The target is UPF0310 protein D9V29_05630, from Microbacteriaceae.

Target sequence: MAIRFWLAVASRDHVRSAVDQGIAQVNHGSRAGLDSMGESDGLVYYSPKTEYPDGEPLKHFTAIGRIASNELYQALSLDRRPWRRKVDWDLSAEPAPIRPLLGALDFTRNAPNWGYQLRGGLIELSRHDFEIVRDAMRRPSPDDRRYPEERHWL

Starting minibinder: QVTPAEFNDLYREFKHSLSGFLKELAKAIAENGGSLTPKQRRRFARRARRQQRRLRRLIAFARELLAQ

Predicted starting complex, target first:
């Protein structure tokens, strides 16, 4: 089965917890979106806000990783019993704003109302878009020398 | 019935939520010279109540674990 790529919407604070736990959930813990995902699929979180619904605006990609297995399971959470996937998150990734990428991303560059696409909390990404987000979440080397090198994001 | 491992996960969930809220509240106070607008006060008050509810649930799970 071909590898697919996904963008899920969650607050930054939810994403921080998800990364710490090595998991993903979508649409407030629903199963349907997760059922479509398979092992090794790419997953990106986009966070419009720091906390839902009353947090501060953020509008950053906040996590990137790969679905770790085909396991789909229901877990205990403070708010509900959400459905989850295990995820191999790239722990070196840094948050990246979406604004500079609007002209490059397939789902935004020809869509003036692109934010409406995200109202359902989950969309499929092209490989092109996943790779742009992955590259944007990289950081320069600490020694500030810029040279070609393989990035270990995933 | 909550397990110790599940409780640890719930604690870590709350920790991230509370830390995010407190850091943003402190930043907002500092930026406004110690004063929040009425709109900001309402938003932070709602967020504080949400943190209070999450803490109460975490404590309820702790009590459940301790009763086992």
């Amino acid at each position: 089965m071909a590898i697919r790529f996904w963008l899920a919407v969650a607050s930054r604070d939810h994403v921080r917890s998800a990364v710490d736990q090595g998991i993903a959930q979508v649409n407030h813990g629903s199963r349907a979106g997760l059922d479509s995902m398979g092992e090794s699929d790419g997953l990106v979180y986009y966070s419009p806000k720091t906390e839902y619904p009353d947090g501060e605006p953020l509008k950053h990609f906040t996590a990137i990783g790969r679905i770790a297995s085909n396991e789909l399971y229901q877990a205990l959470s403070l708010d509900r019993r959400p459905w989850r996937r295990k995820v191999d998150w790239d722990l070196s990734a840094e948050p990246a704003p979406i604004r500079p990428l609007l002209g490059a991303l397939d789902f935004t560059r020809n869509a003036p109302n692109w934010g409406y696409q995200l109202r359902g909390g989950l969309i499929e990404l092209s490989r092109h878009d996943f790779e742009i987000v992955r590259d944007a979440m990289r950081r320069p080397s600490p020694d500030d020398r810029r040279y070609p090198e393989e990035r270990h994001w995933l | 019935q909550v397990t110790p491992a599940e409780f640890n996960d719930l604690y870590r969930e709350f920790k991230h939520s509370l830390s995010g809220f407190l850091k943003e509240l402190a930043k907002a106070i500092a930026e406004n010279g110690g004063s929040l607008t009425p709109k900001q006060r309402r938003r932070f008050a709602r967020r504080a109540r949400r943190q209070q509810r999450r803490l109460r649930r975490l404590i309820a799970f702790a009590r459940e674990l301790l009763a086992q």

All structures and binding outcomes here are computed predictions, not measurements.

Step 1. What does H16F, in the binder's first helix, do?

Prediction: Binding is reduced. Binder His16 rests against target Arg16, Ser17 and Asp20 and hydrogen-bonds to Asp20. Phenylalanine cannot form that bond, a plausible cause, though the variant cannot be placed reliably on the target.

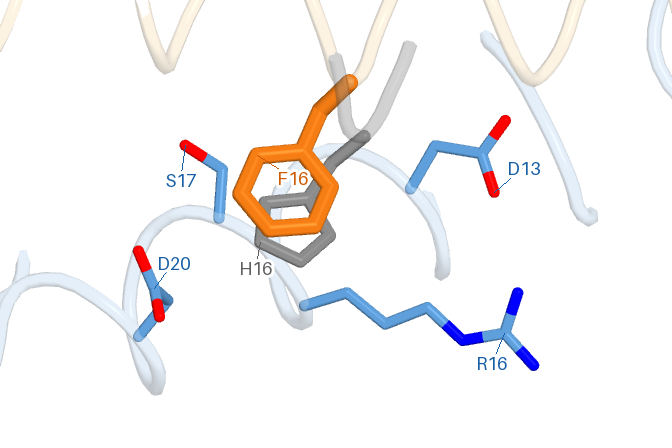
H16F beside target Arg16, Ser17 and Asp20, with the old side chain gray, the new one orange and target residues blue. In every panel, a dashed line is a polar contact in that particular model; the description keeps to bonds found in a majority of the models.

Step 2. How does R47Y, in the second helix, fare?

Prediction: The change is very harmful. Binder Arg47 lies along target Glu51, Asp54 and Gly55, forming a salt bridge with Glu51. Where tyrosine would sit is uncertain, but this acidic loop probably prefers a positive partner here.

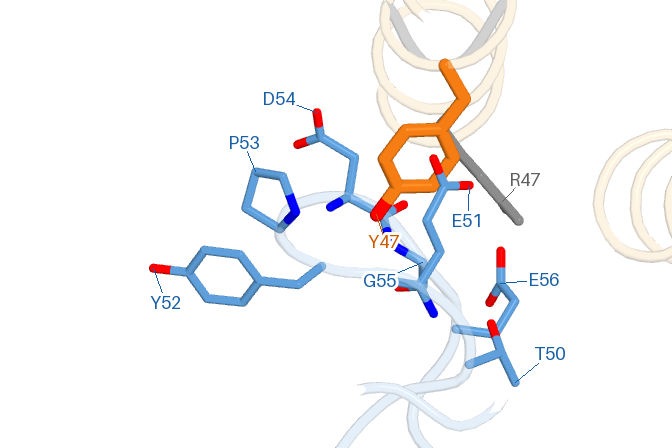
R47Y overlaid on the earlier design's pose, with target Glu51, Asp54 and Gly55.

Step 3. What follows from E13D, in the first helix?

Prediction: Binding falls. Binder Glu13 touches target Leu78 and hydrogen-bonds to its backbone and to Ser77, despite the like-charged Asp79 nearby. The variant has no dependable bound structure. Aspartate keeps the charge but may be too short for those bonds.

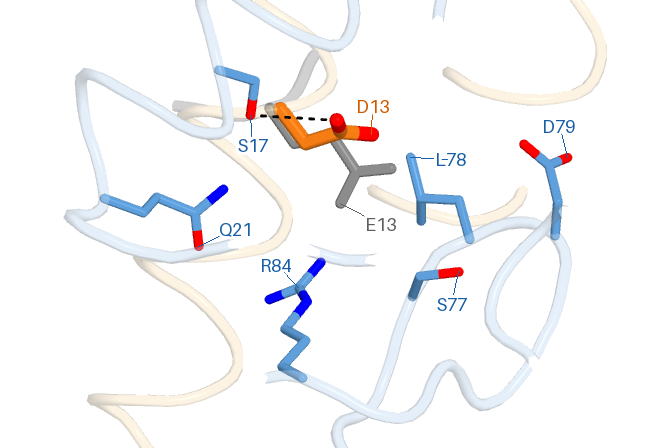
E13D with target Ser77, Leu78 and Asp79.

Step 4. What is the effect of R50D, in the second helix?

Prediction: It is harmful. Binder Arg50 forms salt bridges with target Glu51 and Asp54. The new contacts are unresolved, but aspartate would be expected to turn attraction into repulsion.

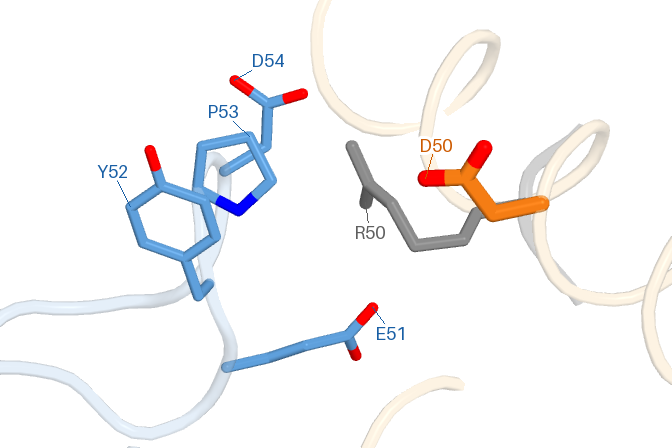
R50D with target Glu51 and Asp54.

Step 5. How does R57Y, farther along that helix, compare?

Prediction: Binding is reduced. Binder Tyr57 still touches target Leu78, but lacks arginine's hydrogen bond to that backbone and its salt bridge with Asp79. Binder Leu58 and Phe61 also lose contact with Leu78. New links from binder Arg43 to target Asp54 and Glu56 apparently do not compensate.

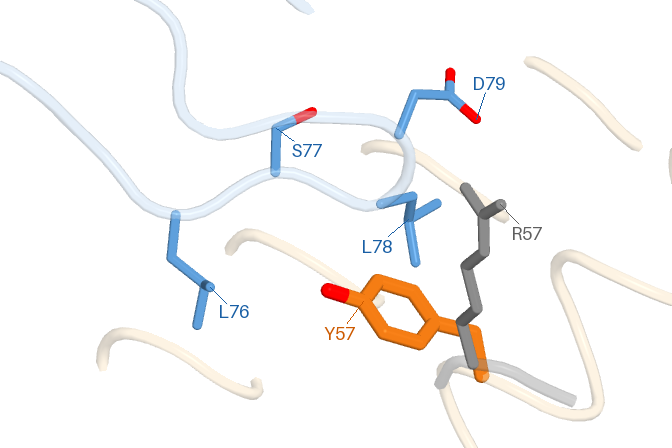
R57Y with target Leu78 and Asp79.

Step 6. What happens with R54F, also in the second helix?

Prediction: Binding drops sharply. Binder Arg54 pairs with target Asp79, a salt bridge that phenylalanine cannot make. That loss is a likely cause, although the variant's placement is uncertain. The starting design remains the current lead.

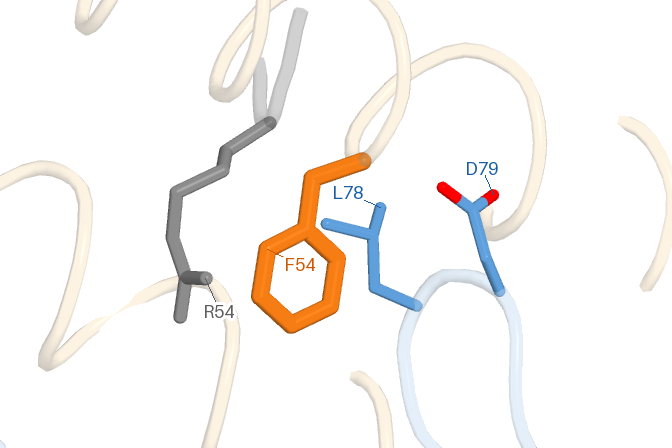
R54F with target Leu78 and Asp79.

Step 7. What does F14A, in the first helix, do?

Prediction: Binding is greatly improved, and this variant becomes the current lead. Binder residue 14 only grazes target Leu78, before and after, while binder Lys15 gains a salt bridge with target Asp20. Removing the bulky ring may let the helices settle differently, but the contacts do not fully explain the gain.

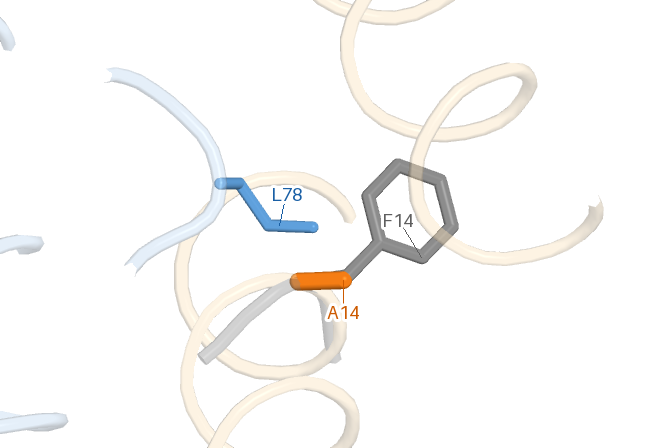
F14A with target Leu78.

Step 8. How does the current lead respond to E13N?

Prediction: The change is very harmful, and no reliable complex emerges. Like aspartate, asparagine is shorter than binder Glu13 and may fail to reach target Ser77 and the Leu78 backbone. Removing the negative charge near target Asp79 brings no evident rescue.

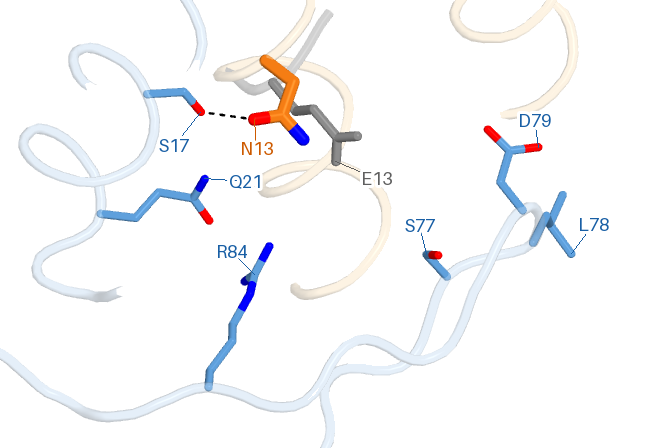
E13N with target Ser77, Leu78 and Asp79.

Step 9. What comes of R43D, in the second helix?

Prediction: Binding is greatly reduced. Binder Arg43 hydrogen-bonds to the backbone of target Asp54 and Gly55, whereas aspartate makes no lasting contact. A short, negative side chain probably suits this acidic loop poorly.

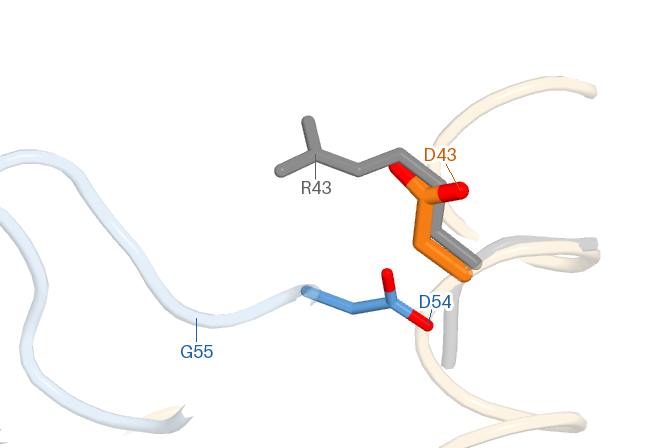
R43D with target Asp54 and Gly55.

Step 10. What comes of K23E, in the first helix?

Prediction: The change is very helpful and joins F14A in the current lead. Binder Lys23 has no consistent target partner, and Glu23 just brushes target Arg16. Elsewhere, binder Arg47 gains a salt bridge with target Glu56, and binder Gln51 a hydrogen bond to target Glu51. The reversed charge may better suit the target's Arg12 and Arg16.

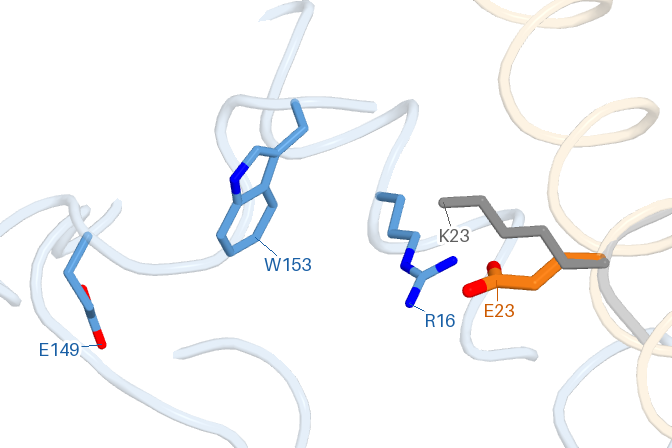
K23E with target Arg16, Glu149 and Trp153.

Step 11. How does the neighboring change E24D fare?

Prediction: Binding is improved, and the current lead takes on E24D. Binder Asp24 keeps the salt bridge with target Arg12, the hydrogen bond to Thr50 and the packing against Thr50 and Glu56, but its charge no longer crowds Glu56. Binder Glu23 and the Gly20 backbone now engage target Arg12, while binder Gln51 loses its hydrogen bond. The shorter acid probably eases repulsion and allows a closer fit.

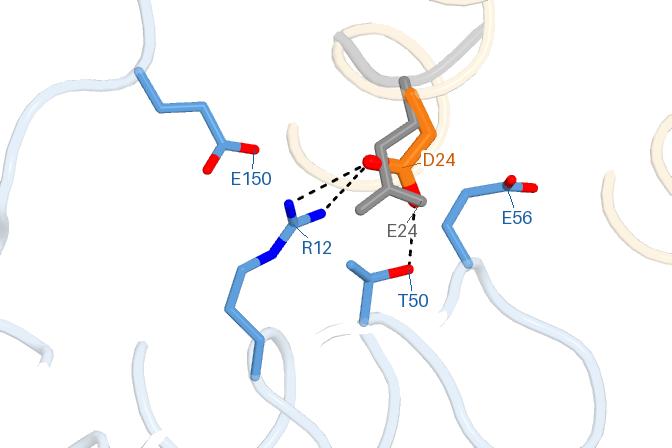
E24D, the old binder overlaid on the new pose, with target Arg12, Thr50 and Glu56.

Step 12. What does L58E, in the second helix, do?

Prediction: Binding falls steeply. Binder Leu58 sits against target Leu78, while glutamate finds no stable partner. Among other shifts, binder Leu10 loses contact with target Leu76. A charge seems ill suited to this hydrophobic patch.

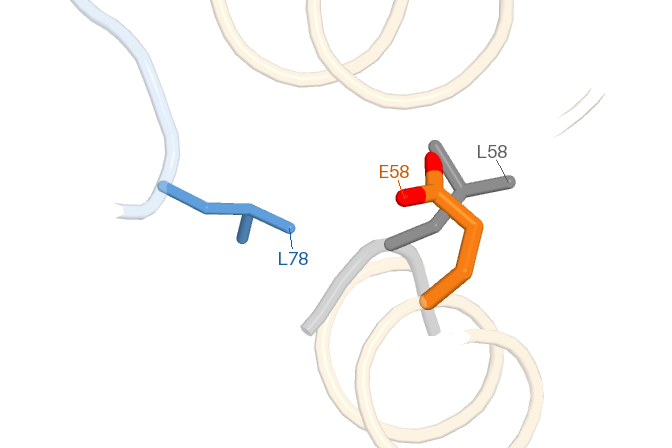
L58E with target Leu78.

Step 13. What is the effect of E13R?

Prediction: It is very harmful. In the current lead, binder Glu13 nestles against target Ser77 and Leu78 and hydrogen-bonds to the Leu78 backbone. Arginine could in principle attract target Asp79, but it is bulkier and cannot replace glutamate as a hydrogen-bond acceptor. This explanation is tentative, since the variant's position is unresolved.

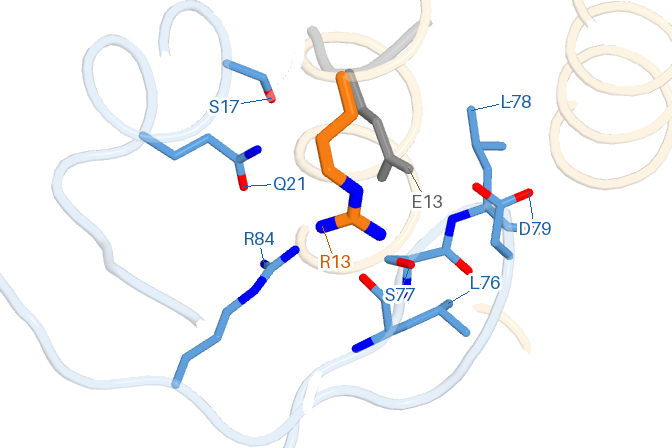
E13R overlaid on the earlier design's pose, with target Ser77, Leu78 and Asp79.

Step 14. What about E13M?

Prediction: Binding is reduced. Binder Met13 touches target Asp13 and His14 instead of Ser77 and Leu78, and the backbone hydrogen bond disappears. Binder Leu10 also parts from target Leu76 and Ser77. Taken together, the variants suggest that this position needs both glutamate's reach and its polar tip.

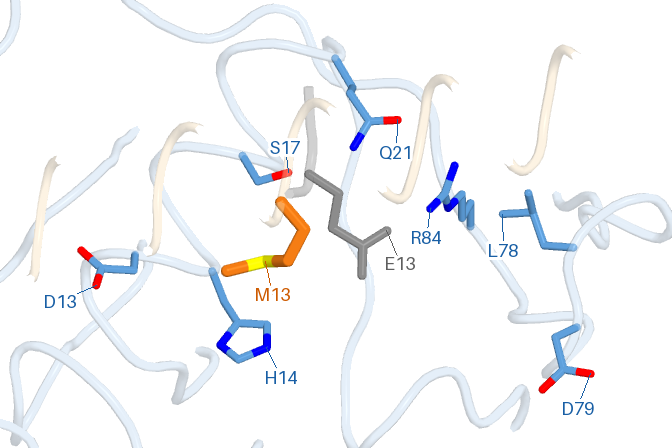
E13M with target Asp13, His14 and Leu78.

Step 15. How does H16E compare with the current lead?

Prediction: Binding is greatly reduced. Binder Glu16 still touches target Arg16 and Ser17, but trades histidine's hydrogen bond to Asp20 for a like charge beside it. Phenylalanine cannot make that bond either, and here repulsion probably adds to the cost.

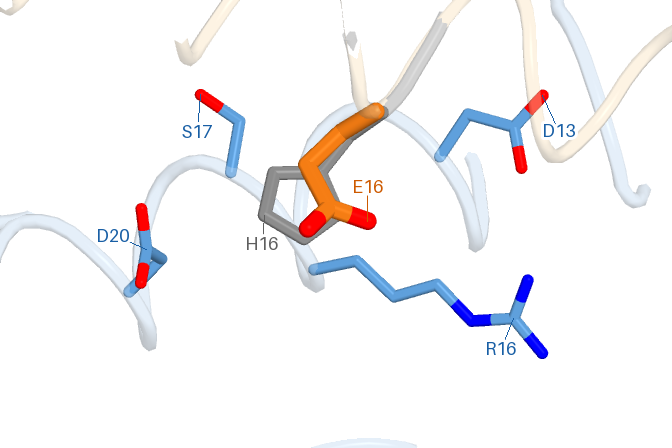
H16E with target Arg16, Ser17 and Asp20.

Step 16. What happens with R43Y?

Prediction: Binding is essentially unchanged, and the current lead keeps Arg43, which now touches target Asp54 and forms a salt bridge with Glu56. Binder Tyr43 instead lies against target Gly55 and Glu56, hydrogen-bonding to both backbones and to the Glu56 side chain. These contacts seem a fair exchange, suggesting that positive charge is optional here.

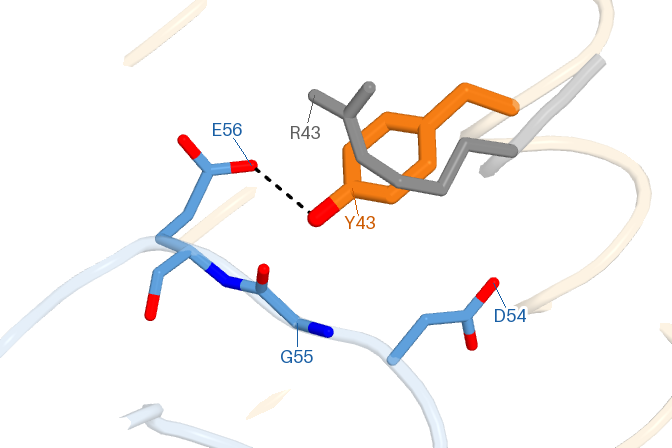
R43Y with target Asp54, Gly55 and Glu56.

The best design overall carries F14A, K23E and E24D. Its predicted binding is greatly improved over the start, and its interface is modelled with confidence.

Final sequence: QVTPAEFNDLYREAKHSLSGFLEDLAKAIAENGGSLTPKQRRRFARRARRQQRRLRRLIAFARELLAQ

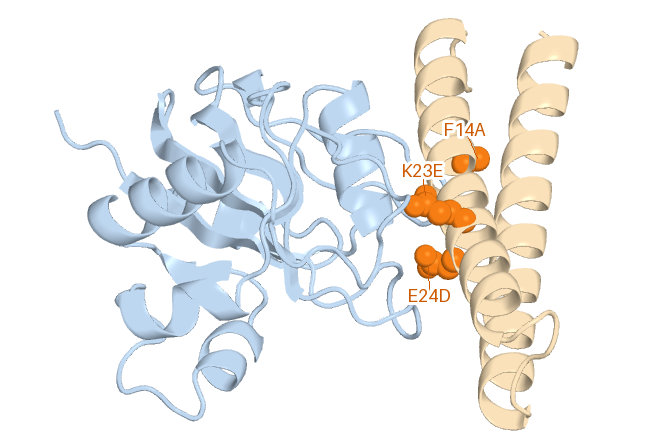
The final complex, with the target pale blue, the binder pale orange and the side chains changed by F14A, K23E and E24D as orange spheres.

The predictions favor a binder whose second helix presents arginines to the target's acidic loops. Binder Arg47 and Arg50 meet the stretch from Glu51 to Glu56, while Arg54 and Arg57 pair with target Asp79. Binder position 43 accepts arginine or tyrosine, both able to reach the loop. Target Leu76 and Leu78 are covered by the hydrophobic binder residues Leu10, Leu58 and Phe61, of which only Leu58 is varied here.

On the first helix, the predictions favor Glu13 for the target's Leu78 backbone, His16 for its Asp20, alanine over phenylalanine at 14, and acids at 23 and 24 facing the target's arginines, with the shorter aspartate at 24. They argue against acids at binder positions 16, 43, 50 and 58, aromatic rings in place of Arg47, Arg54 or Arg57, phenylalanine at 16, and every tested replacement for Glu13.